Client: My target is a DUF4440 domain-containing protein from Bacteroidota, possibly one domain of it: METEIFNLEKKYWQGMEDHQYETVKNLTHFPCIIAGRNGVQSVDEPSFKKMFESGEGDKIKVLGYLDFISQQPTQETAVTAYIIELLDTKENKSVKCACTSTWIKENDRWLCMLHTETELSSKK

My starting antibody Fv is: VH: QITLKESGPTLVKPTQTLTLTCTVSGFDLSKSSMHWIRQPPGKALEWLGVIAQTDWKMYNAAFMSRLTITKDNSKNQVVLTMNNMDPVDTATYYCARSEGPLTPFDYWGQGTLVTVSS VL: DIQMTQSPSSLSASVGDRVTITCKASQDVRDGLAWYQQKPGKAPKLLIYDADDRATGVPDRFSGSGYGTDFTFTISSLQPEDIATYFCQQNYYLPLTFGQGTKLEIK

Here is the predicted structure of the unmutated complex.
Amino acid sequence: METEIFNLEKKYWQGMEDHQYETVKNLTHFPCIIAGRNGVQSVDEPSFKKMFESGEGDKIKVLGYLDFISQQPTQETAVTAYIIELLDTKENKSVKCACTSTWIKENDRWLCMLHTETELSSKK
Amino acid sequence: QITLKESGPTLVKPTQTLTLTCTVSGFDLSKSSMHWIRQPPGKALEWLGVIAQTDWKMYNAAFMSRLTITKDNSKNQVVLTMNNMDPVDTATYYCARSEGPLTPFDYWGQGTLVTVSS
Amino acid sequence: DIQMTQSPSSLSASVGDRVTITCKASQDVRDGLAWYQQKPGKAPKLLIYDADDRATGVPDRFSGSGYGTDFTFTISSLQPEDIATYFCQQNYYLPLTFGQGTKLEIK
């Protein structure tokens, strides 16, 4: 009962966790727009590879997904929003992010062209 | 209607292996995290471990050498295996559901008392 | 591991009284704090999550507050069916840890 796009989101995150560059690259449109705590970037493939290779210090585990929402306004476009629950393995503590992604279909392959992350914190 | 029910032996001898099965219904096990918790008679709750939605597992360090949690989504079952039982392991054992491993337990099984004695 | 300390260990109160139970975490757990009710011979039931949100179907007389290390659970007007042991639990760090419980009795 899960959507095709939700399965691609999971595959992308699992590839990130497992440090499988080819899996992640093959799901990414270049340039890819990334927006989050470190600002807004348009990232080409060579820069993406450097970023991927330098991510050794951020050891995380994917624990699960919550509140998944998707829309597919055309046969070639999809948008997602969800909460991801991550474990910071250095401290064994919770990291929750609200995420969005924009997917485009090119040559019968879905590619992520925009990803945003917002770390959730208490609003108190 | 969401239900969780623990089943298995209620009496085991010291050194034996305990196997408890949590059978669930009314929700999609593949989208939930499942925990095992125990409560020795008259004492506080002790968290034993979790199996996450992604099948990631963590066990309480005090038990991790003896403890295995597995999940079978097609059977709606989560299984606790605990080796080398000792009388101090006498407790009521609960399974519980959460949306993620770091969220509260919104549904609990009724619990099963396991007595460890000669 | 995060130690959760509840106060008091036991409490007697009259129907209609305001009851307050506190829970202190050994480290900052943000709002990752839940309260459970456990009646004798029964499994715990979730009452409060995220420090101050009531679970579905929980009466308005139950409330929670706090952030960081110091948390409070309140029953605004005690009812006879509220006889139980109440536990806090932190869920910001693994392993998940519980307070030792507060036994509530009616005078």

Where do they meet?

Consultant: Mainly on target strands covering V62 to L66, E85, L87 and N92 to S94, plus the S122 to K124 tail. CDR-H2 and CDR-H3 gather around target L63, CDR-L3 runs along N92 to S94, and CDR-L1 reaches the tail. Numbering is sequential along each chain, and antibody residues carry VH or VL. Every structure and binding effect we discuss is predicted by computation, not measured.

Client: Each round builds on the best design so far, the baseline. What does VL D50W do in CDR-L2?

Consultant: It scores below the starting design. The aspartate has no stable target contact, and the tryptophan variant cannot be placed reliably, so contacts do not explain the drop.

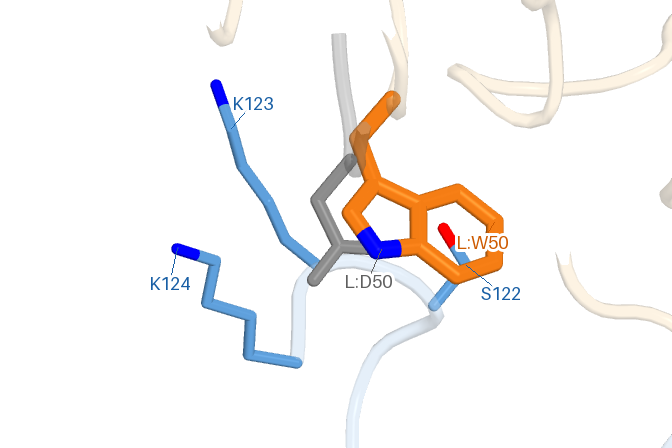
VL D50W is shown with the old side chain in gray, the new one in orange, and target S122, K123 and K124 in blue. Throughout, dashed lines are the polar contacts of just the one model drawn; the text follows the consensus of the predictions, so the two can differ.

Client: And VL L94F, in CDR-L3?

Consultant: It is predicted to weaken binding. The leucine makes a backbone-to-backbone hydrogen bond with target N92. A rigid ring might disturb that pairing, but the variant's pose is too uncertain to tell.

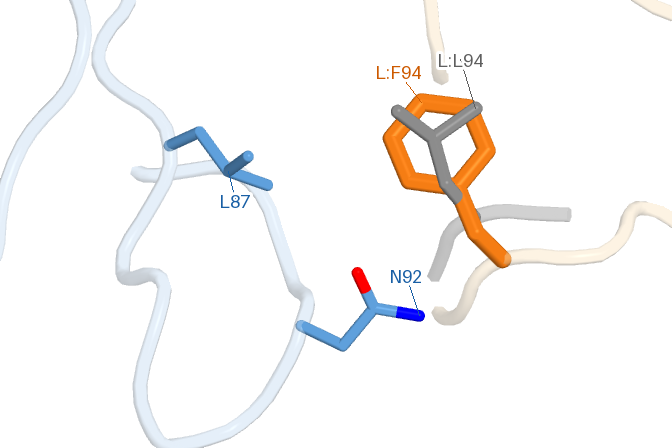
VL L94F is shown with target L87 and N92.

Client: What about VH L102F, in CDR-H3?

Consultant: This is predicted to bind better and becomes the baseline. The leucine rests against target S94 and hydrogen-bonds to E85 through its backbone. Phenylalanine spreads across target L63, L87, K93 and S94, and probably helps by covering the two nonpolar leucines. Elsewhere, VL D52 gains a salt bridge to target K123, and VL Y92 trades its backbone bond with target S94 for a hydrogen bond to K93.

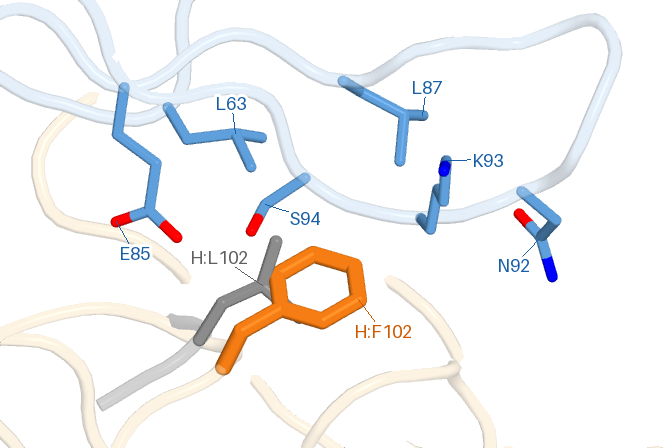
VH L102F appears with target L63, E85, L87, N92, K93 and S94.

Client: How does VL Y93W fare in CDR-L3?

Consultant: It scores far below the new baseline. Tyrosine lies against target K93, whereas tryptophan leaves the complex without a dependable pose. The larger ring may not fit there.

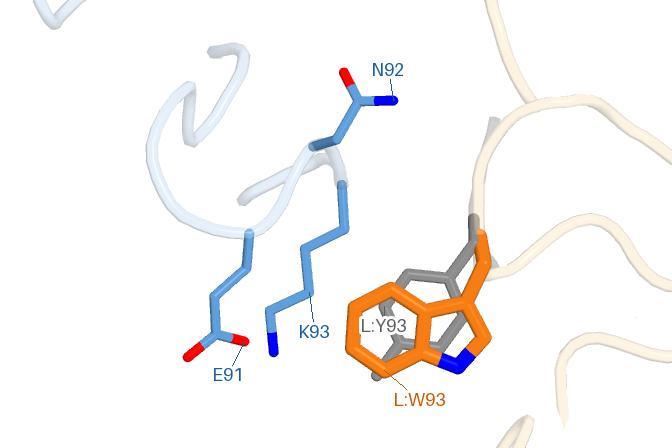
VL Y93W is overlaid on the earlier design's pose, with target E91, N92 and K93.

Client: And VH M58A, in CDR-H2?

Consultant: That is predicted to bind worse. Methionine only grazes target N92, and alanine has no lasting contact. VL Y92 also loses its hydrogen bond to target K93, so the methionine may support the interface indirectly.

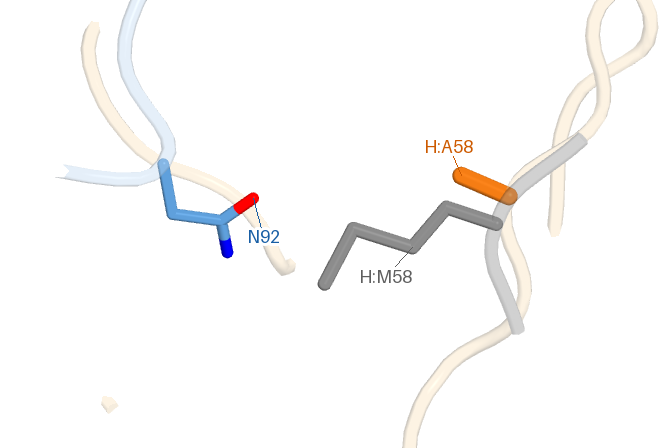
VH M58A is shown with target N92.

Client: What happens with VL L94Y?

Consultant: It is predicted to weaken binding greatly. Leucine's backbone bonds to target N92, but no trustworthy pose emerges for tyrosine. Since phenylalanine also lost, this position seems unsuited to aromatic rings.

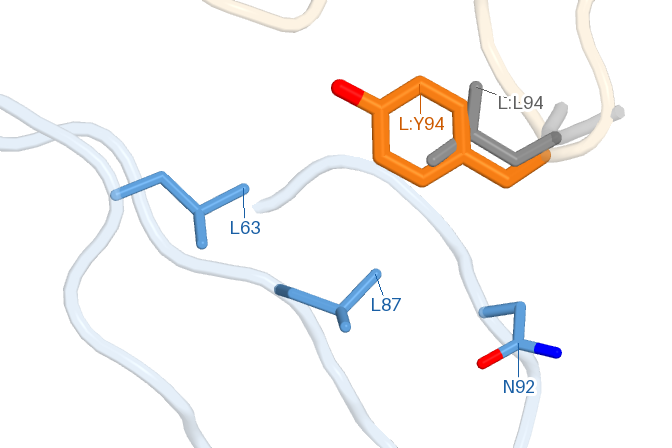
VL L94Y appears with target L63, L87 and N92.

Client: How about VH Q53R/P101G, spanning CDR-H2 and CDR-H3?

Consultant: The pair scores far below the baseline. VH Q53 sits against target G64 and hydrogen-bonds to the Y65 backbone, while VH P101 touches target L63. The variant's placement is unreliable. Arginine could spoil a close polar fit and glycine could loosen the loop, but this round cannot separate their effects.

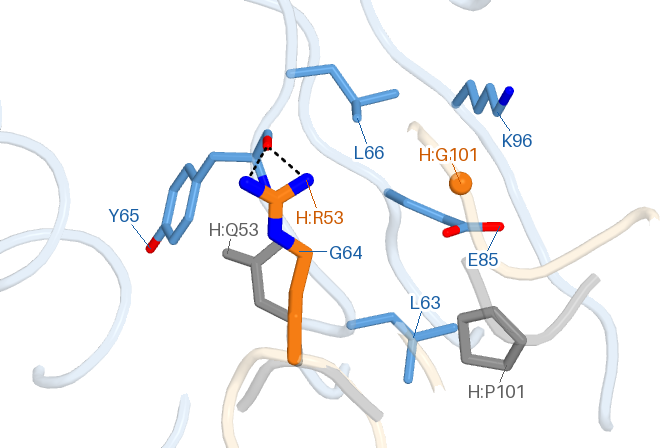
VH Q53R/P101G is shown with target L63 to L66, E85 and K96.

Client: And VH W56Y/M58S, both in CDR-H2?

Consultant: It scores about level, so the baseline stays. Tyrosine keeps tryptophan's contacts with target K61, L63 and L87, while serine gives up methionine's faint touch on N92. VH F102 gains packing and a backbone hydrogen bond with target E85, and VL Y92 switches its bond from target K93 back to S94. Gains and losses may cancel.

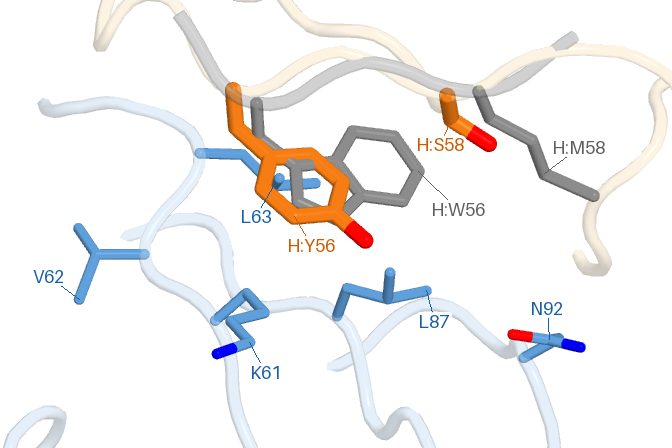
VH W56Y/M58S appears with target K61, V62, L63, L87 and N92.

Client: What does VH P101V do?

Consultant: It is predicted to bind far better and joins VH L102F in the baseline. Valine keeps proline's contact with target L63 and adds a backbone hydrogen bond to E85. Proline has no backbone NH to donate, so supplying one while keeping a compact nonpolar side chain plausibly explains the gain. VH F102 also gains packing and a backbone bond with target E85. The improvement comes even though VH E99 leaves target L66 and nears the like-charged D67, and VL Y92 loses its bond to target K93.

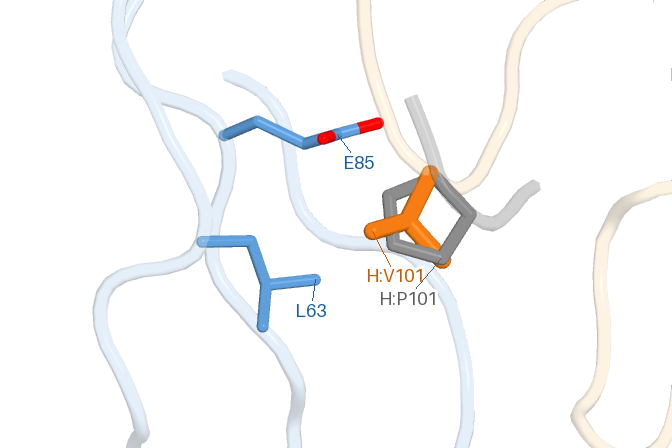
VH P101V is shown with target L63 and E85.

Client: How does VL Y93K compare?

Consultant: It scores below that baseline. Like tyrosine, the new lysine lies against target K93, and it adds a salt bridge to target E91. However, VL Y92 loses its packing against target S94. That loss, or placing two positive side chains together, may outweigh the bridge.

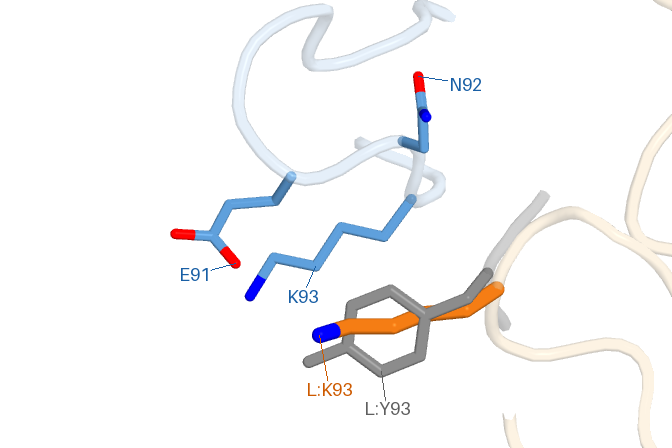
VL Y93K appears with target E91, N92 and K93.

Client: And VH V101I?

Consultant: The mutation is predicted to weaken binding. Isoleucine keeps valine's contact with target L63 and its backbone bond to E85, and VL L94 gains contact with target L87. Yet VH Q53 and VH T54 both lose backbone pairing with target L63. The extra carbon may nudge CDR-H2 off the strand.

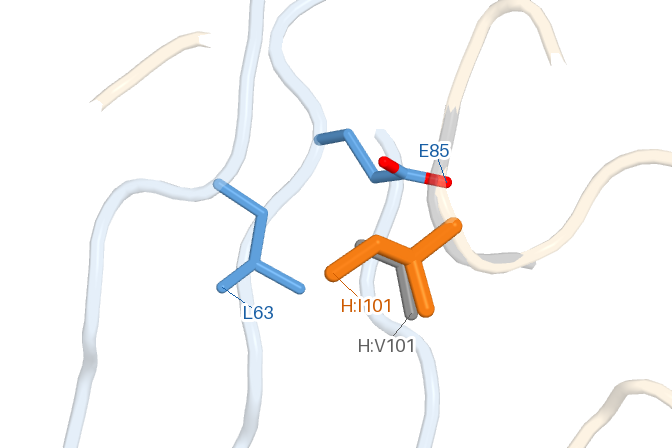
VH V101I is shown with target L63 and E85.

Client: What about VL D31A, in CDR-L1?

Consultant: Predicted binding is essentially unchanged, and the baseline keeps aspartate. It touches and hydrogen-bonds to target S122, whereas alanine merely brushes S122 and K123. Meanwhile, VH T54 gains a hydrogen bond to the target L63 backbone. Either the bond to the tail matters little or that gain offsets its loss.

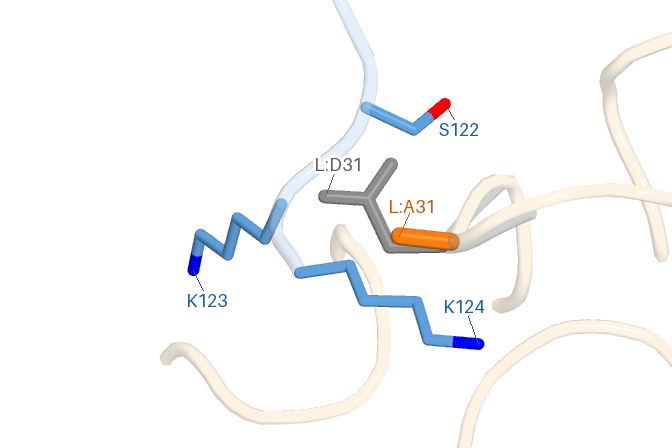
VL D31A appears with target S122, K123 and K124.

Client: How does VH W56T/G100L fare, across CDR-H2 and CDR-H3?

Consultant: It is predicted to strengthen binding, and both mutations enter the baseline. Threonine gives up tryptophan's contacts with target K61 and L87, but keeps L63 and hydrogen-bonds to the V62 backbone. Where glycine hardly reaches target L66 and E85, leucine settles against both, plus G64 and K96. VH M58 now meets target L63 and L87, VH T54 gains a bond to the target L63 backbone, and VH E99 is no longer close to target D67. Filling a gap and adding hydrogen bonds could both help, but neither mutation is tested alone.

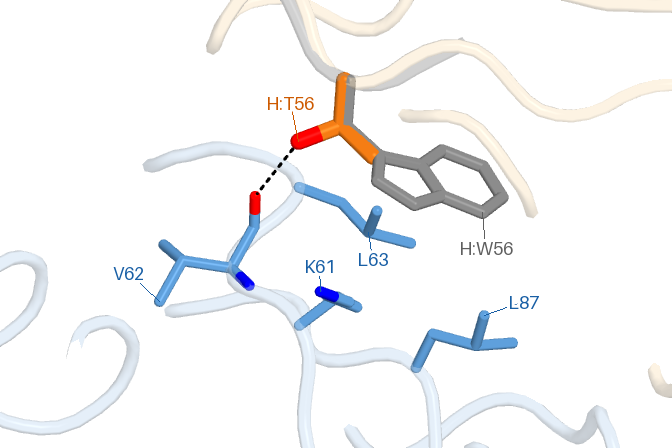
VH W56T is shown with target K61, V62, L63 and L87.

Client: And VH A52I, in CDR-H2?

Consultant: It is predicted to bind worse. Both residues touch target L63, but with isoleucine, VH Q53 loses its backbone pairing with target L63 and its contact with G64. VH T54 also loses its bond to the target V62 backbone. Alanine's small size probably lets the loop lie close.

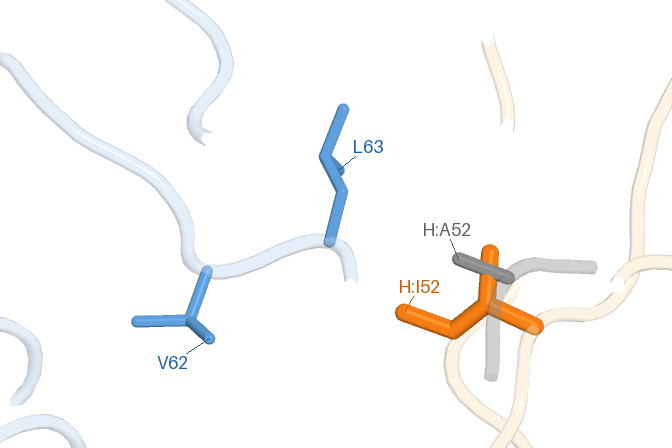
VH A52I appears with target V62 and L63.

Client: Which design comes out best overall?

Consultant: The one carrying VH W56T/G100L/P101V/L102F, with VL unchanged. It scores far above the start, and its interface is predicted with confidence. Its sequence is: VH: QITLKESGPTLVKPTQTLTLTCTVSGFDLSKSSMHWIRQPPGKALEWLGVIAQTDTKMYNAAFMSRLTITKDNSKNQVVLTMNNMDPVDTATYYCARSELVFTPFDYWGQGTLVTVSS VL: DIQMTQSPSSLSASVGDRVTITCKASQDVRDGLAWYQQKPGKAPKLLIYDADDRATGVPDRFSGSGYGTDFTFTISSLQPEDIATYFCQQNYYLPLTFGQGTKLEIK

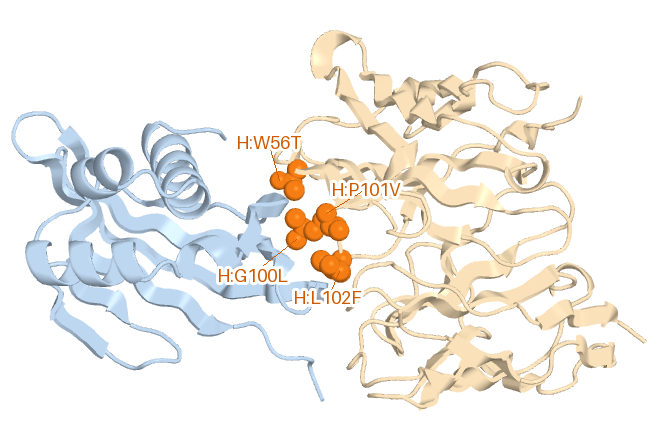
The whole final complex shows the target in pale blue and the binder in pale orange, with side chains that differ from the start as orange spheres.

Client: So what does this target want from a binder?

Consultant: The predictions favor nonpolar cover over target L63, L66 and L87, combined with backbone hydrogen bonds. In CDR-H3, that means phenylalanine at VH 102 and compact valine at VH 101, both bonding to target E85 through their backbones. Leucine at VH 100 is favored when paired with threonine at VH 56. In CDR-H2, small VH A52 and polar VH Q53 and VH T54 suit the target's V62 to Y65 strand, while VH M58 adds nonpolar contact.

On VL, the favored design keeps Y92, Y93 and L94 along target N92 to S94. Acidic VL D52 and VL D53 meet the target's tail lysines, while VL D31 appears less important.

The predictions argue against isoleucine's extra bulk at VH 52 or 101, alanine at VH 58, and the VH Q53R/P101G pair. They also disfavor aromatic rings at VL 94, tryptophan at VL 50 or 93, and lysine at VL 93. A new contact need not help when neighboring ones are lost.